Interviewer: The target is the putative transcription initiation protein SPT4 from Entamoeba.

Its sequence is: MSIDDPLVNDDLIEQRRYRESMDPVIPSNFNTLRCCKICGLIKSQEQFQRDGCDNCKRYFDNWEDYVSSNFTGMLSLLRPDRSFIGKVLGMKDTYVCGLYAASCEDSVSPEIESTATVNDIQVFCLRK

The starting design, a 64-residue minibinder, is: SKREIKRRIYELAVAGLRFLVALARQGLLDDPESEETAQVVVDKNLRVRIVITKGNKVEVYPVQ

A model of the two together, with the target as the first chain:
């Protein structure tokens, strides 16, 4: 069996396709900017209402419970989990390419904290 | 005003993200086999910095 088997090249092709298909989440409306209190993702209120948080919707059903307008700073993160700040904040490798808040003064309910703990999620707004 | 500064920060951050995505799509920024990645940081004084992370090393490059 040859080491030059086409399957070895498939990983390189898929990595290149990943880069070429990267789809950033861009806020659609500056006037209604909100952040996800759990992961820090910034997008418009309309986008949160429509889609929930791209990173957190699989764990939390109601966007109103974890979205905040009370945030400061904006970080453009290409690969959040590989970025310096993302490593500090424990961002998952599933987090989308996008804009992320640097700080948020609001908190989340104990119910959200419990769900986050069970799912090994580091909650952004609880880090100062 | 604070709102005007916030809007400028937003515009620079979005432009920065789109720029990083364009470079990544062309294979010019990230090597899939390395831990290298890039991000754009815009501060309150509208200073733009490109931050390159290579494993445990961080290099910061001012743009303005």
């Amino acid at each position: 069996m040859s080491i030059d088997d086409p399957l070895v090249n498939d990983d390189l092709i898929e990595q290149r396709r990943y880069r070429e298909s990267m789809d950033p989440v861009i806020p659609s409306n500056f006037n209604t900017l909100r952040c996800c209190k759990i992961c820090g993702l910034i997008k418009s209120q309309e986008q949160f209402q429509r889609d929930g948080c791209d990173n957190c919707k699989r764990y939390f059903d109601n966007w109103e419970d974890y979205v905040s307008s009370n945030f400061t700073g904006m970080l453009s993160l290409l690969r959040p989990d590989r970025s310096f700040i993302g490593k500090v904040l424990g961002m998952k490798d599933t987090y989308v390419c996008g804009l992320y808040a640097a700080s948020c003064e609001d908190s989340v309910s104990p119910e959200i904290e419990s769900t986050a703990t069970v799912n090994d999620i580091q909650v952004f707004c609880l880090r100062k | 005003s604070k709102r005007e500064i916030k809007r400028r920060i937003y515009e620079l951050a979005v432009a920065g993200l789109r720029f990083l995505v364009a470079l990544a799509r062309q294979g010019l920024l990230d090597d899939p086999e390395s831990e290298e990645t890039a991000q754009v940081v815009v501060d309150k004084n509208l200073r733009v910095r490109i931050v390159i992370t290579k494993g445990n090393k961080v290099e910061v490059y001012p743009v303005q």

Where does it sit?

Designer: Its first helix lies across a largely hydrophobic patch that includes target Pro24, Ile26, Phe30, Met74 and Leu99. Its first strand pairs with the target strand around Ser76, and the loop between them reaches target Arg79 and Arg82. All structures and outcomes here come from computed predictions, not from measurements.

Interviewer: What happens with Ala13 to Trp in the binder?

Designer: The modelled interface deteriorates sharply. Ala13, in the helix, rests against target Leu99, and its backbone hydrogen-bonds to target Ser76. With Trp the binder has no reliable placement, probably because the large ring cannot fit where a methyl group sits.

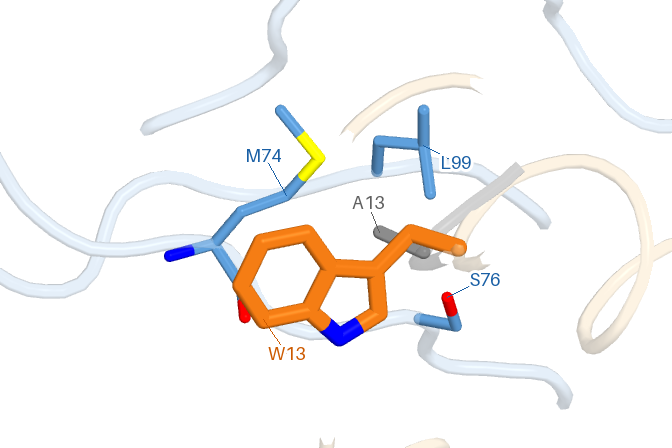
Ala13 to Trp, with the old side chain gray, the new one orange, and target Met74, Ser76 and Leu99 blue. Dashes in these pictures mark polar contacts in a single prediction; the text follows the consensus of the predictions, so the two can differ.

Interviewer: And Asp30 to Ala, in the loop?

Designer: The prediction is essentially unchanged, so the parent sequence, the best design so far, stays. Asp30 forms a salt bridge with target Arg79, whereas Ala only grazes target Tyr18 and Arg79. That charge pair appears dispensable.

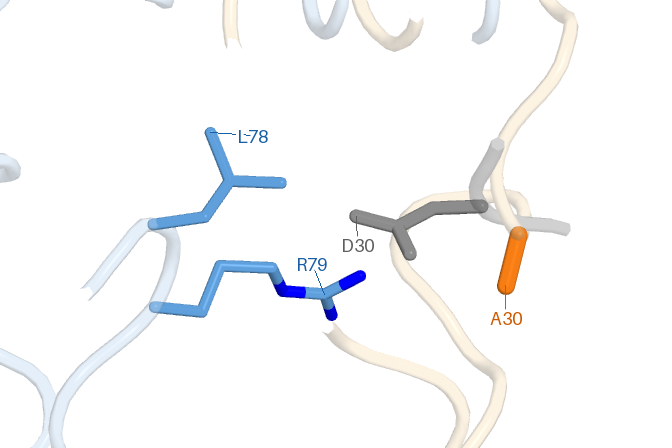
Asp30 to Ala beside target Leu78 and Arg79.

Interviewer: What about Asp30 to Glu, Ala38 to Arg and Val41 to Leu?

Designer: That variant comes out behind in the prediction. Glu30 keeps the charge but loses the salt bridge. In the strand, Arg38 finds no stable partner, and Leu41 gives up valine's contact with target Leu75. Since losing the bridge alone is tolerated, the strand edits are plausible causes.

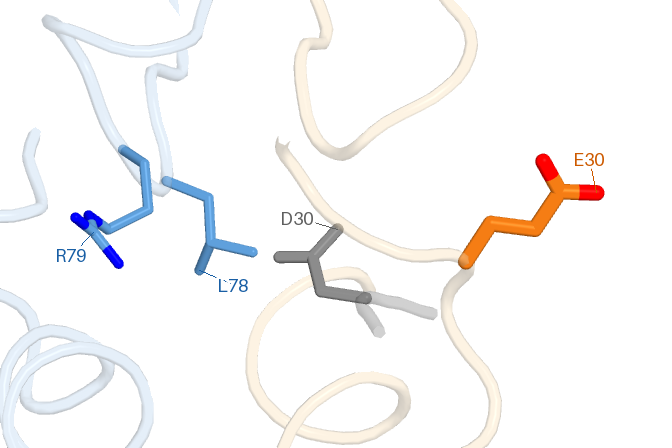
Asp30 to Glu beside target Leu78 and Arg79.

Interviewer: Arg18 to Pro, Ser34 to Glu and Gln39 to Asp?

Designer: Together they are expected to hurt badly. In the parent sequence, Arg18 brushes target Ile26, the Ser34 backbone bonds to target Arg82, and Gln39 lies against target Leu77. The variant has no convincing docked arrangement. Proline may disrupt the helix, though its effect isn't isolated.

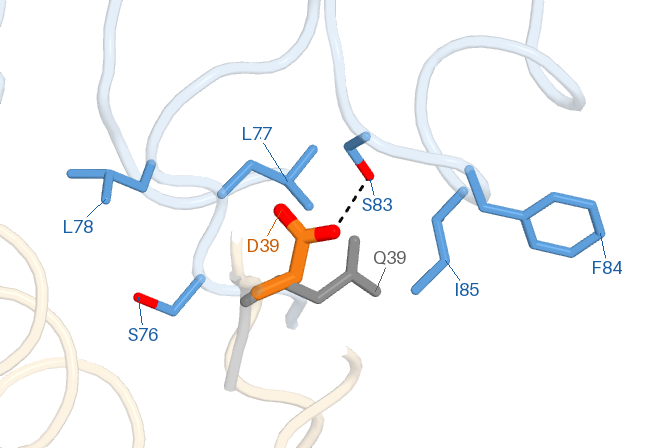
Gln39 to Asp near target Ser76, Leu77 and Ser83.

Interviewer: How do Arg3 to Lys, Leu20 to Arg and Arg25 to Ser fare?

Designer: They fall far behind in the prediction, with the binder's position uncertain. Beforehand, Arg3 touches target Phe30 and Asn31, Leu20 meets target Leu78, and Arg25 bonds to the backbone of target Met22. Putting a charge into a leucine pairing could be costly, but so could the other edits.

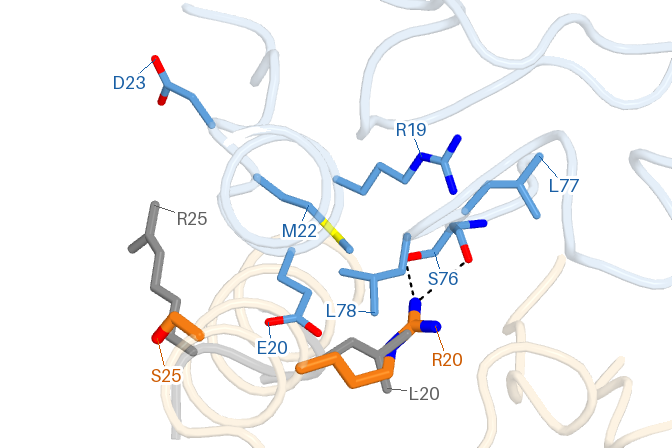
Leu20 to Arg and Arg25 to Ser near target Met22, Asp23 and Leu78.

Interviewer: Take Ala13 to Met, Gln39 to Leu and Thr53 to Val.

Designer: The modelled interface deteriorates severely, and no dependable complex emerges. Ala13 and Gln39 normally meet target Leu99 and Leu77, while Thr53 skims the region around target Phe84. Crowding at position 13 would agree with the Trp variant, although three edits share this result.

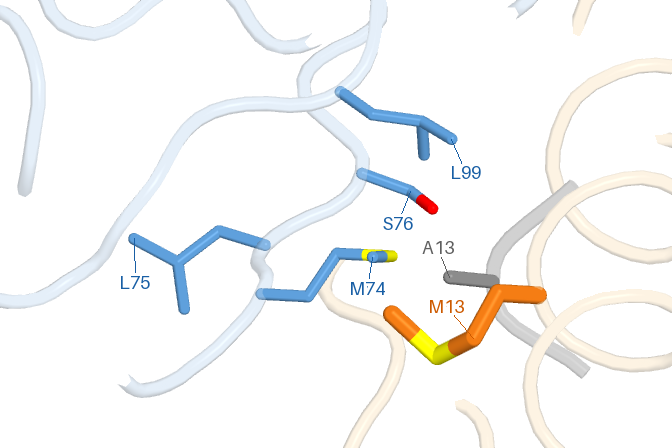
Ala13 to Met among target Met74, Leu75, Ser76 and Leu99.

Interviewer: What about Leu17 to Phe, Asp30 to Asn and Thr37 to Ile?

Designer: This variant comes out ahead in the prediction and becomes the parent sequence. Phe17 keeps leucine's contacts, including target Pro24, Ile26 and Leu99, and adds target Leu78. Asn30 touches target Arg79 without a salt bridge, and residue 37 moves from target Arg82 to Phe84, a reasonable partner for isoleucine. Elsewhere, binder Arg3 and Lys6 leave target Phe30 as binder Glu11 reaches it. No single edit can take the credit.

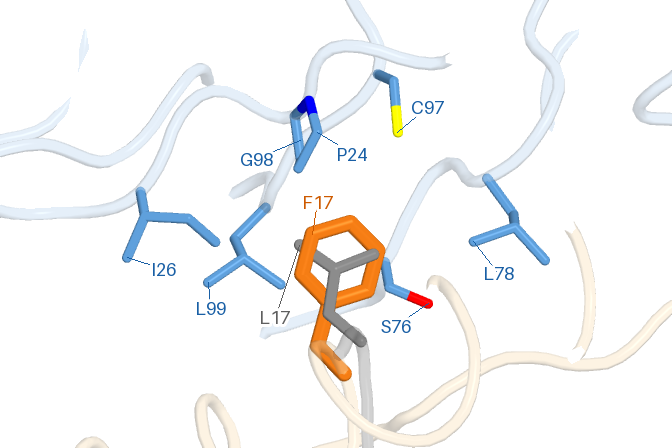
Leu17 to Phe among target Pro24, Ile26, Leu78 and Leu99.

Interviewer: From there, Glu11 to Gln, Phe17 to Ala and Arg18 to Gln?

Designer: These are expected to hurt greatly. Glu11 and Arg18 lean on target Phe30 and Ile26, and Phe17 fills the hydrophobic patch. Afterwards the binder cannot be placed with confidence. Stripping most of the side chain from position 17 is a likely contributor.

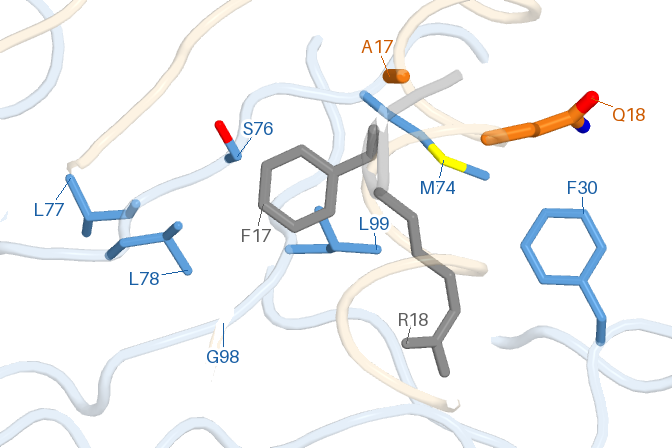
Phe17 to Ala and Arg18 to Gln with target Phe30, Ser76, Leu78 and Leu99.

Interviewer: Tyr10 to Phe, Arg18 to Glu and Gln39 to Asp?

Designer: The prediction puts that far behind. Phe10 still touches target Leu33 and Met74 but, lacking the hydroxyl, loses tyrosine's hydrogen bond to the backbone of target Gly73. Glu18 stays against target Ile26 with the opposite charge, while Asp39 bonds to target Ser76, Leu78 and Ser83. The missing hydroxyl or reversed charge may outweigh those bonds.

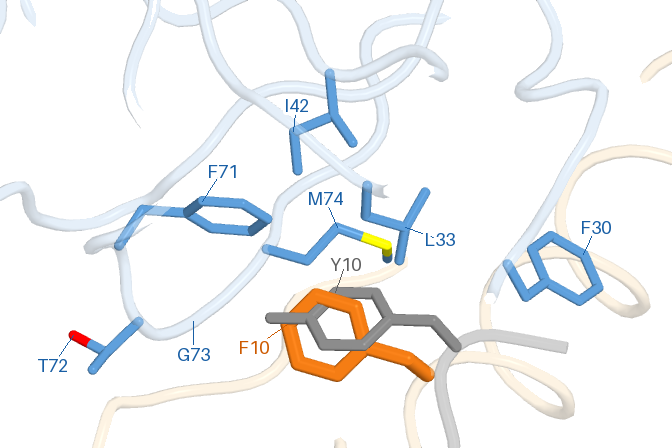
Tyr10 to Phe near target Leu33, Phe71, Gly73 and Met74.

Interviewer: And Leu20 to Val, Arg25 to Lys and Val42 to Phe?

Designer: The modelled interface deteriorates drastically, leaving no trustworthy pose. In the parent sequence, Leu20 reaches target Leu78, Arg25 bonds to target Met22, and Val42 pairs backbone to backbone with target Met74. Shorter helix side chains may fall short, or the ring may obstruct strand pairing.

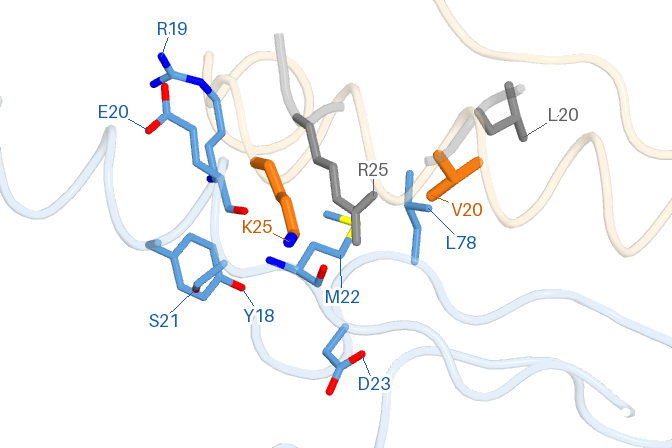
Arg25 to Lys and Leu20 to Val, laid onto the parent's pose, near target Met22, Asp23 and Leu78.

Interviewer: How about Asn30 to Ala, Ile37 to Thr and Gln39 to Asp?

Designer: The modelled interface improves, and all three enter the parent sequence. Gln39 bonds to the backbone of target Ser76, whereas Asp39 bonds to that serine and to the backbone of target Leu77 and Leu78. A short hydrogen-bond acceptor seems to suit this strand edge. Thr37 trades target Phe84 for Arg79, which also bonds to the backbone of binder Ala30 and Asp31. The earlier variants containing Asp39 probably suffer from their other edits.

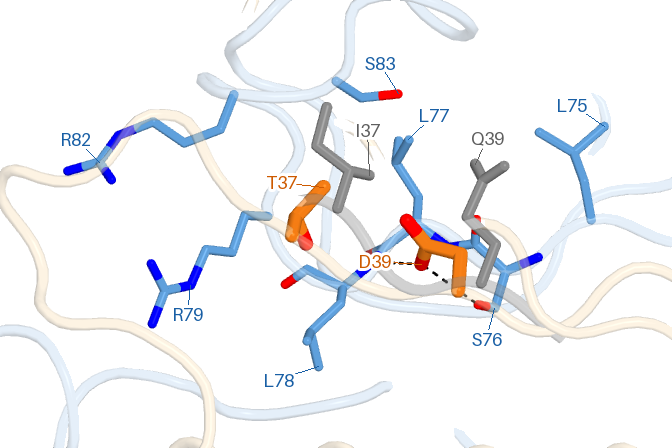
Gln39 to Asp and Ile37 to Thr along target Ser76, Leu77, Leu78 and Arg79.

Interviewer: Glu11 to Met, Pro32 to Ser and Ser34 to Tyr?

Designer: That set lands far behind in the prediction, without a settled placement. Beforehand, Glu11 touches target Phe30, Pro32 rests on target Gln15 and Tyr18, and the backbones of Pro32 and Ser34 bond to target Arg82. Losing proline's rigidity might loosen the loop, though that isn't tested separately.

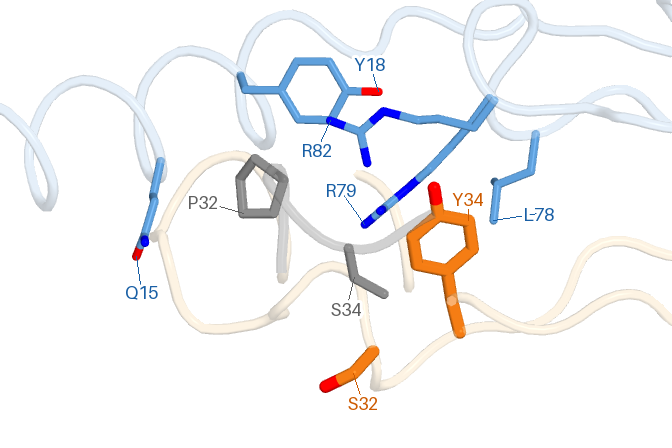
Pro32 to Ser and Ser34 to Tyr, laid onto the parent's pose, near target Gln15, Tyr18 and Arg82.

Interviewer: What does Lys44 to Arg do alone?

Designer: It is expected to hurt a great deal. Lys44, in a loop, hardly reaches target Thr72, while Arg gains a hydrogen bond to target Ser103. The contacts don't explain this result.

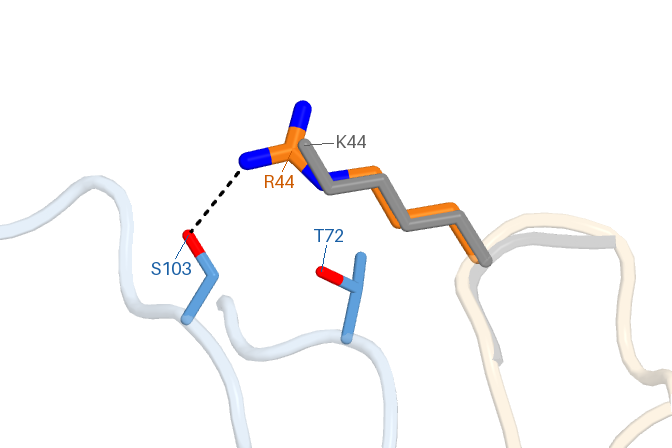
Lys44 to Arg with target Thr72 and Ser103.

Interviewer: And Ala30 to Asp, Pro32 to Ser and Val42 to Ala?

Designer: The variant trails far behind in the prediction, with its docking unresolved. The replaced residues contact target Arg79, Tyr18 and Met74, respectively. Asp30 is tolerated in the starting design, so suspicion falls more on losing the loop proline or the strand valine's packing.

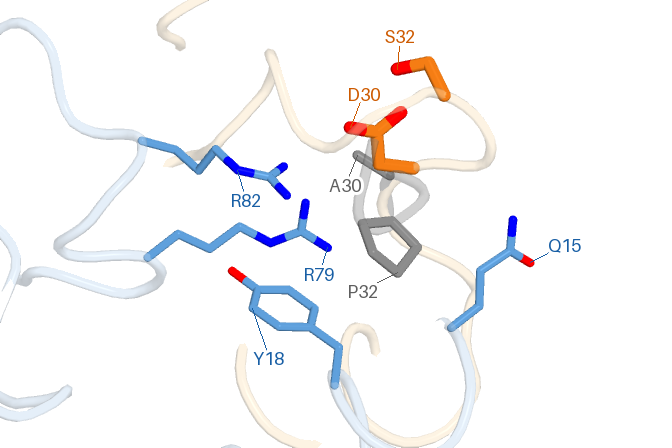
Pro32 to Ser and Ala30 to Asp, laid onto the parent's pose, near target Tyr18, Arg79 and Arg82.

Interviewer: What about Phe17 to Leu?

Designer: It is expected to help, and it joins the parent sequence. Leu17 gives up target Leu78 but keeps the rest of the patch. Binder Arg3 and Lys6 regain target Phe30 as binder Glu11 leaves it, and binder Tyr10 releases target Phe71 and Gly73. The smaller side chain may let the whole helix seat better, so the earlier gain need not be due to Phe17.

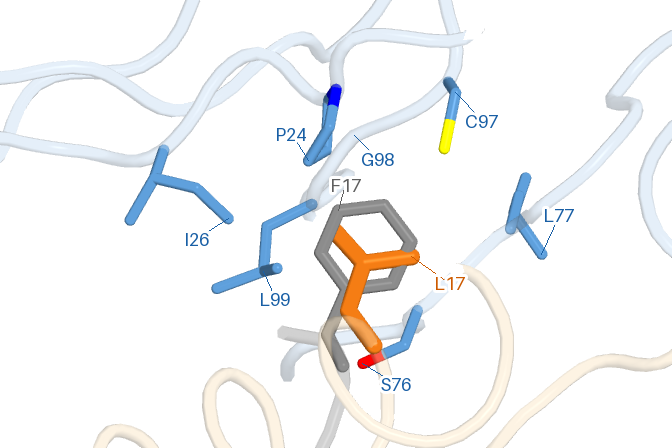
Phe17 to Leu among target Pro24, Ile26, Cys97 and Leu99.

Interviewer: Ala24 to Ser?

Designer: The prediction is about level, and Ala stays. Ala24, late in the helix, nestles against target Met22 and Leu78, which the more polar Ser only brushes. That packing seems to contribute little.

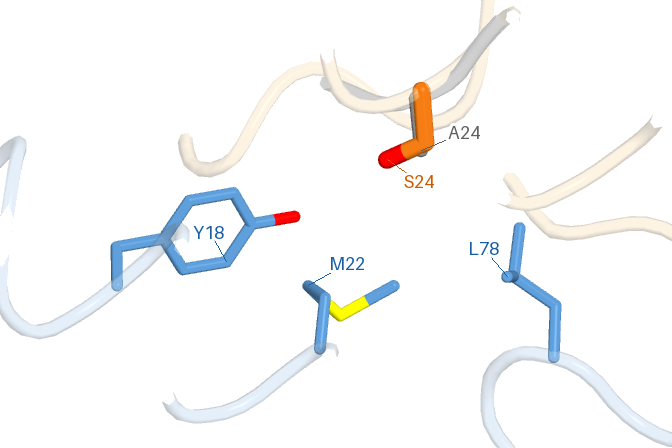
Ala24 to Ser near target Tyr18, Met22 and Leu78.

Interviewer: And Thr37 to Trp?

Designer: The modelled interface deteriorates steeply. Thr37 bonds to the backbone of target Arg79 and tucks against target Arg82 and Ser83. Trp yields no credible complex. Because Ile is accommodated here in an earlier parent sequence, bulk is a likelier cause than the lost hydroxyl.

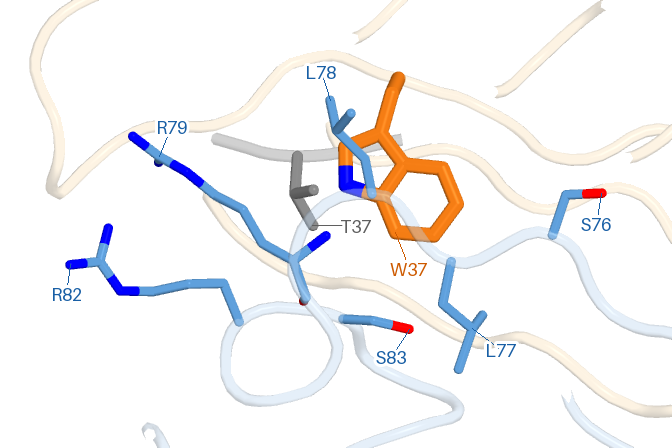
Thr37 to Trp, laid onto the parent's pose, beside target Arg79, Arg82 and Ser83.

Interviewer: Tyr10 to Glu, Ala13 to Gly and Arg25 to Val?

Designer: These are expected to hurt severely, and the binder's placement becomes unreliable. Tyr10 normally lies among target Pro27, Phe30, Leu33 and Met74, Ala13 meets target Leu99, and Arg25 forms a salt bridge with target Asp23. A charge in a hydrophobic site, a helix-loosening glycine and the lost bridge could each contribute.

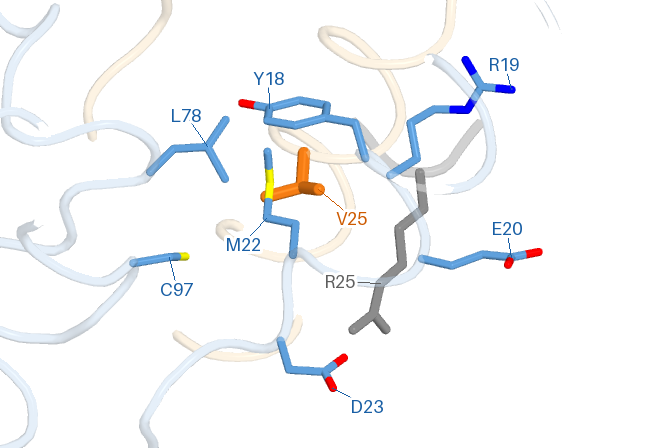
Arg25 to Val, laid onto the parent's pose, near target Arg19, Met22 and Asp23.

Interviewer: What about Arg3 to Leu?

Designer: It makes no clear difference in the prediction, so Arg stays. Leu keeps the contact with target Phe30 but loses the hydrogen bond to target Asn31, suggesting that this bond at the start of the helix is optional.

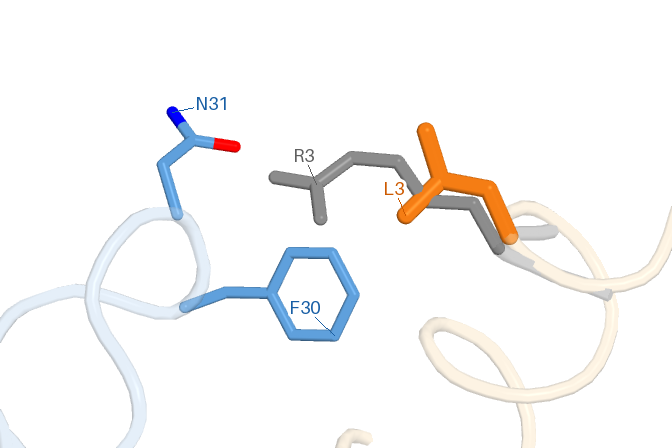
Arg3 to Leu beside target Phe30 and Asn31.

Interviewer: Which design is best overall?

Designer: The predictions favor this sequence: SKREIKRRIYELAVAGLRFLVALARQGLLADPESEETADVVVDKNLRVRIVITKGNKVEVYPVQ

It comes out far ahead of the start, with a confidently modelled interface, yet differs only by Asp30 to Ala and Gln39 to Asp. Since Ala30 alone changes little, the comparison points to Asp39, at least alongside Ala30. In this complex, Asp39 lies against target Leu77 and hydrogen-bonds to target Ser83.

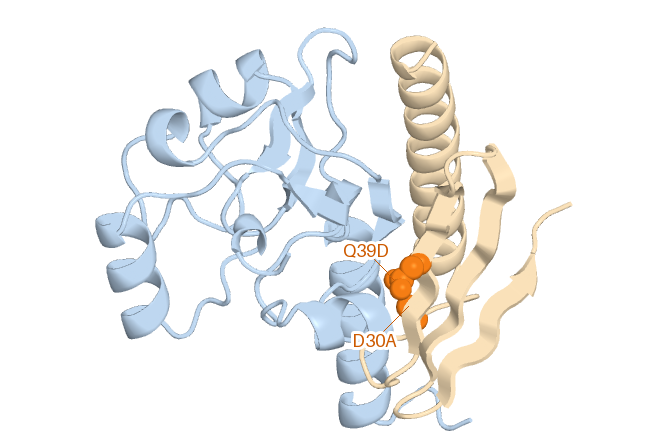
The whole final complex, with the target pale blue, the binder pale orange, and the changed side chains, Ala30 and Asp39, as orange spheres.

Interviewer: So what does this target want from a binder?

Designer: On the binder's helix, the predictions favor a small Ala13 against target Leu99, and Leu over Phe at position 17 in the hydrophobic patch. Keeping binder Tyr10, Leu20 and Arg25 also looks favorable, as does keeping Pro32 in the loop and Val42 in the strand, though that evidence comes from combined edits.

Along the binder's strand, they favor backbone pairing with target Ser76 and Leu78, a compact residue such as Thr at 37, and Asp at 39 to accept hydrogen bonds. Binder positions 3, 24 and 30 tolerate some change. The predictions argue against large side chains at 13 and 37 and against Arg at 44, and, less certainly, against proline within the helix or charges at 10 and 20.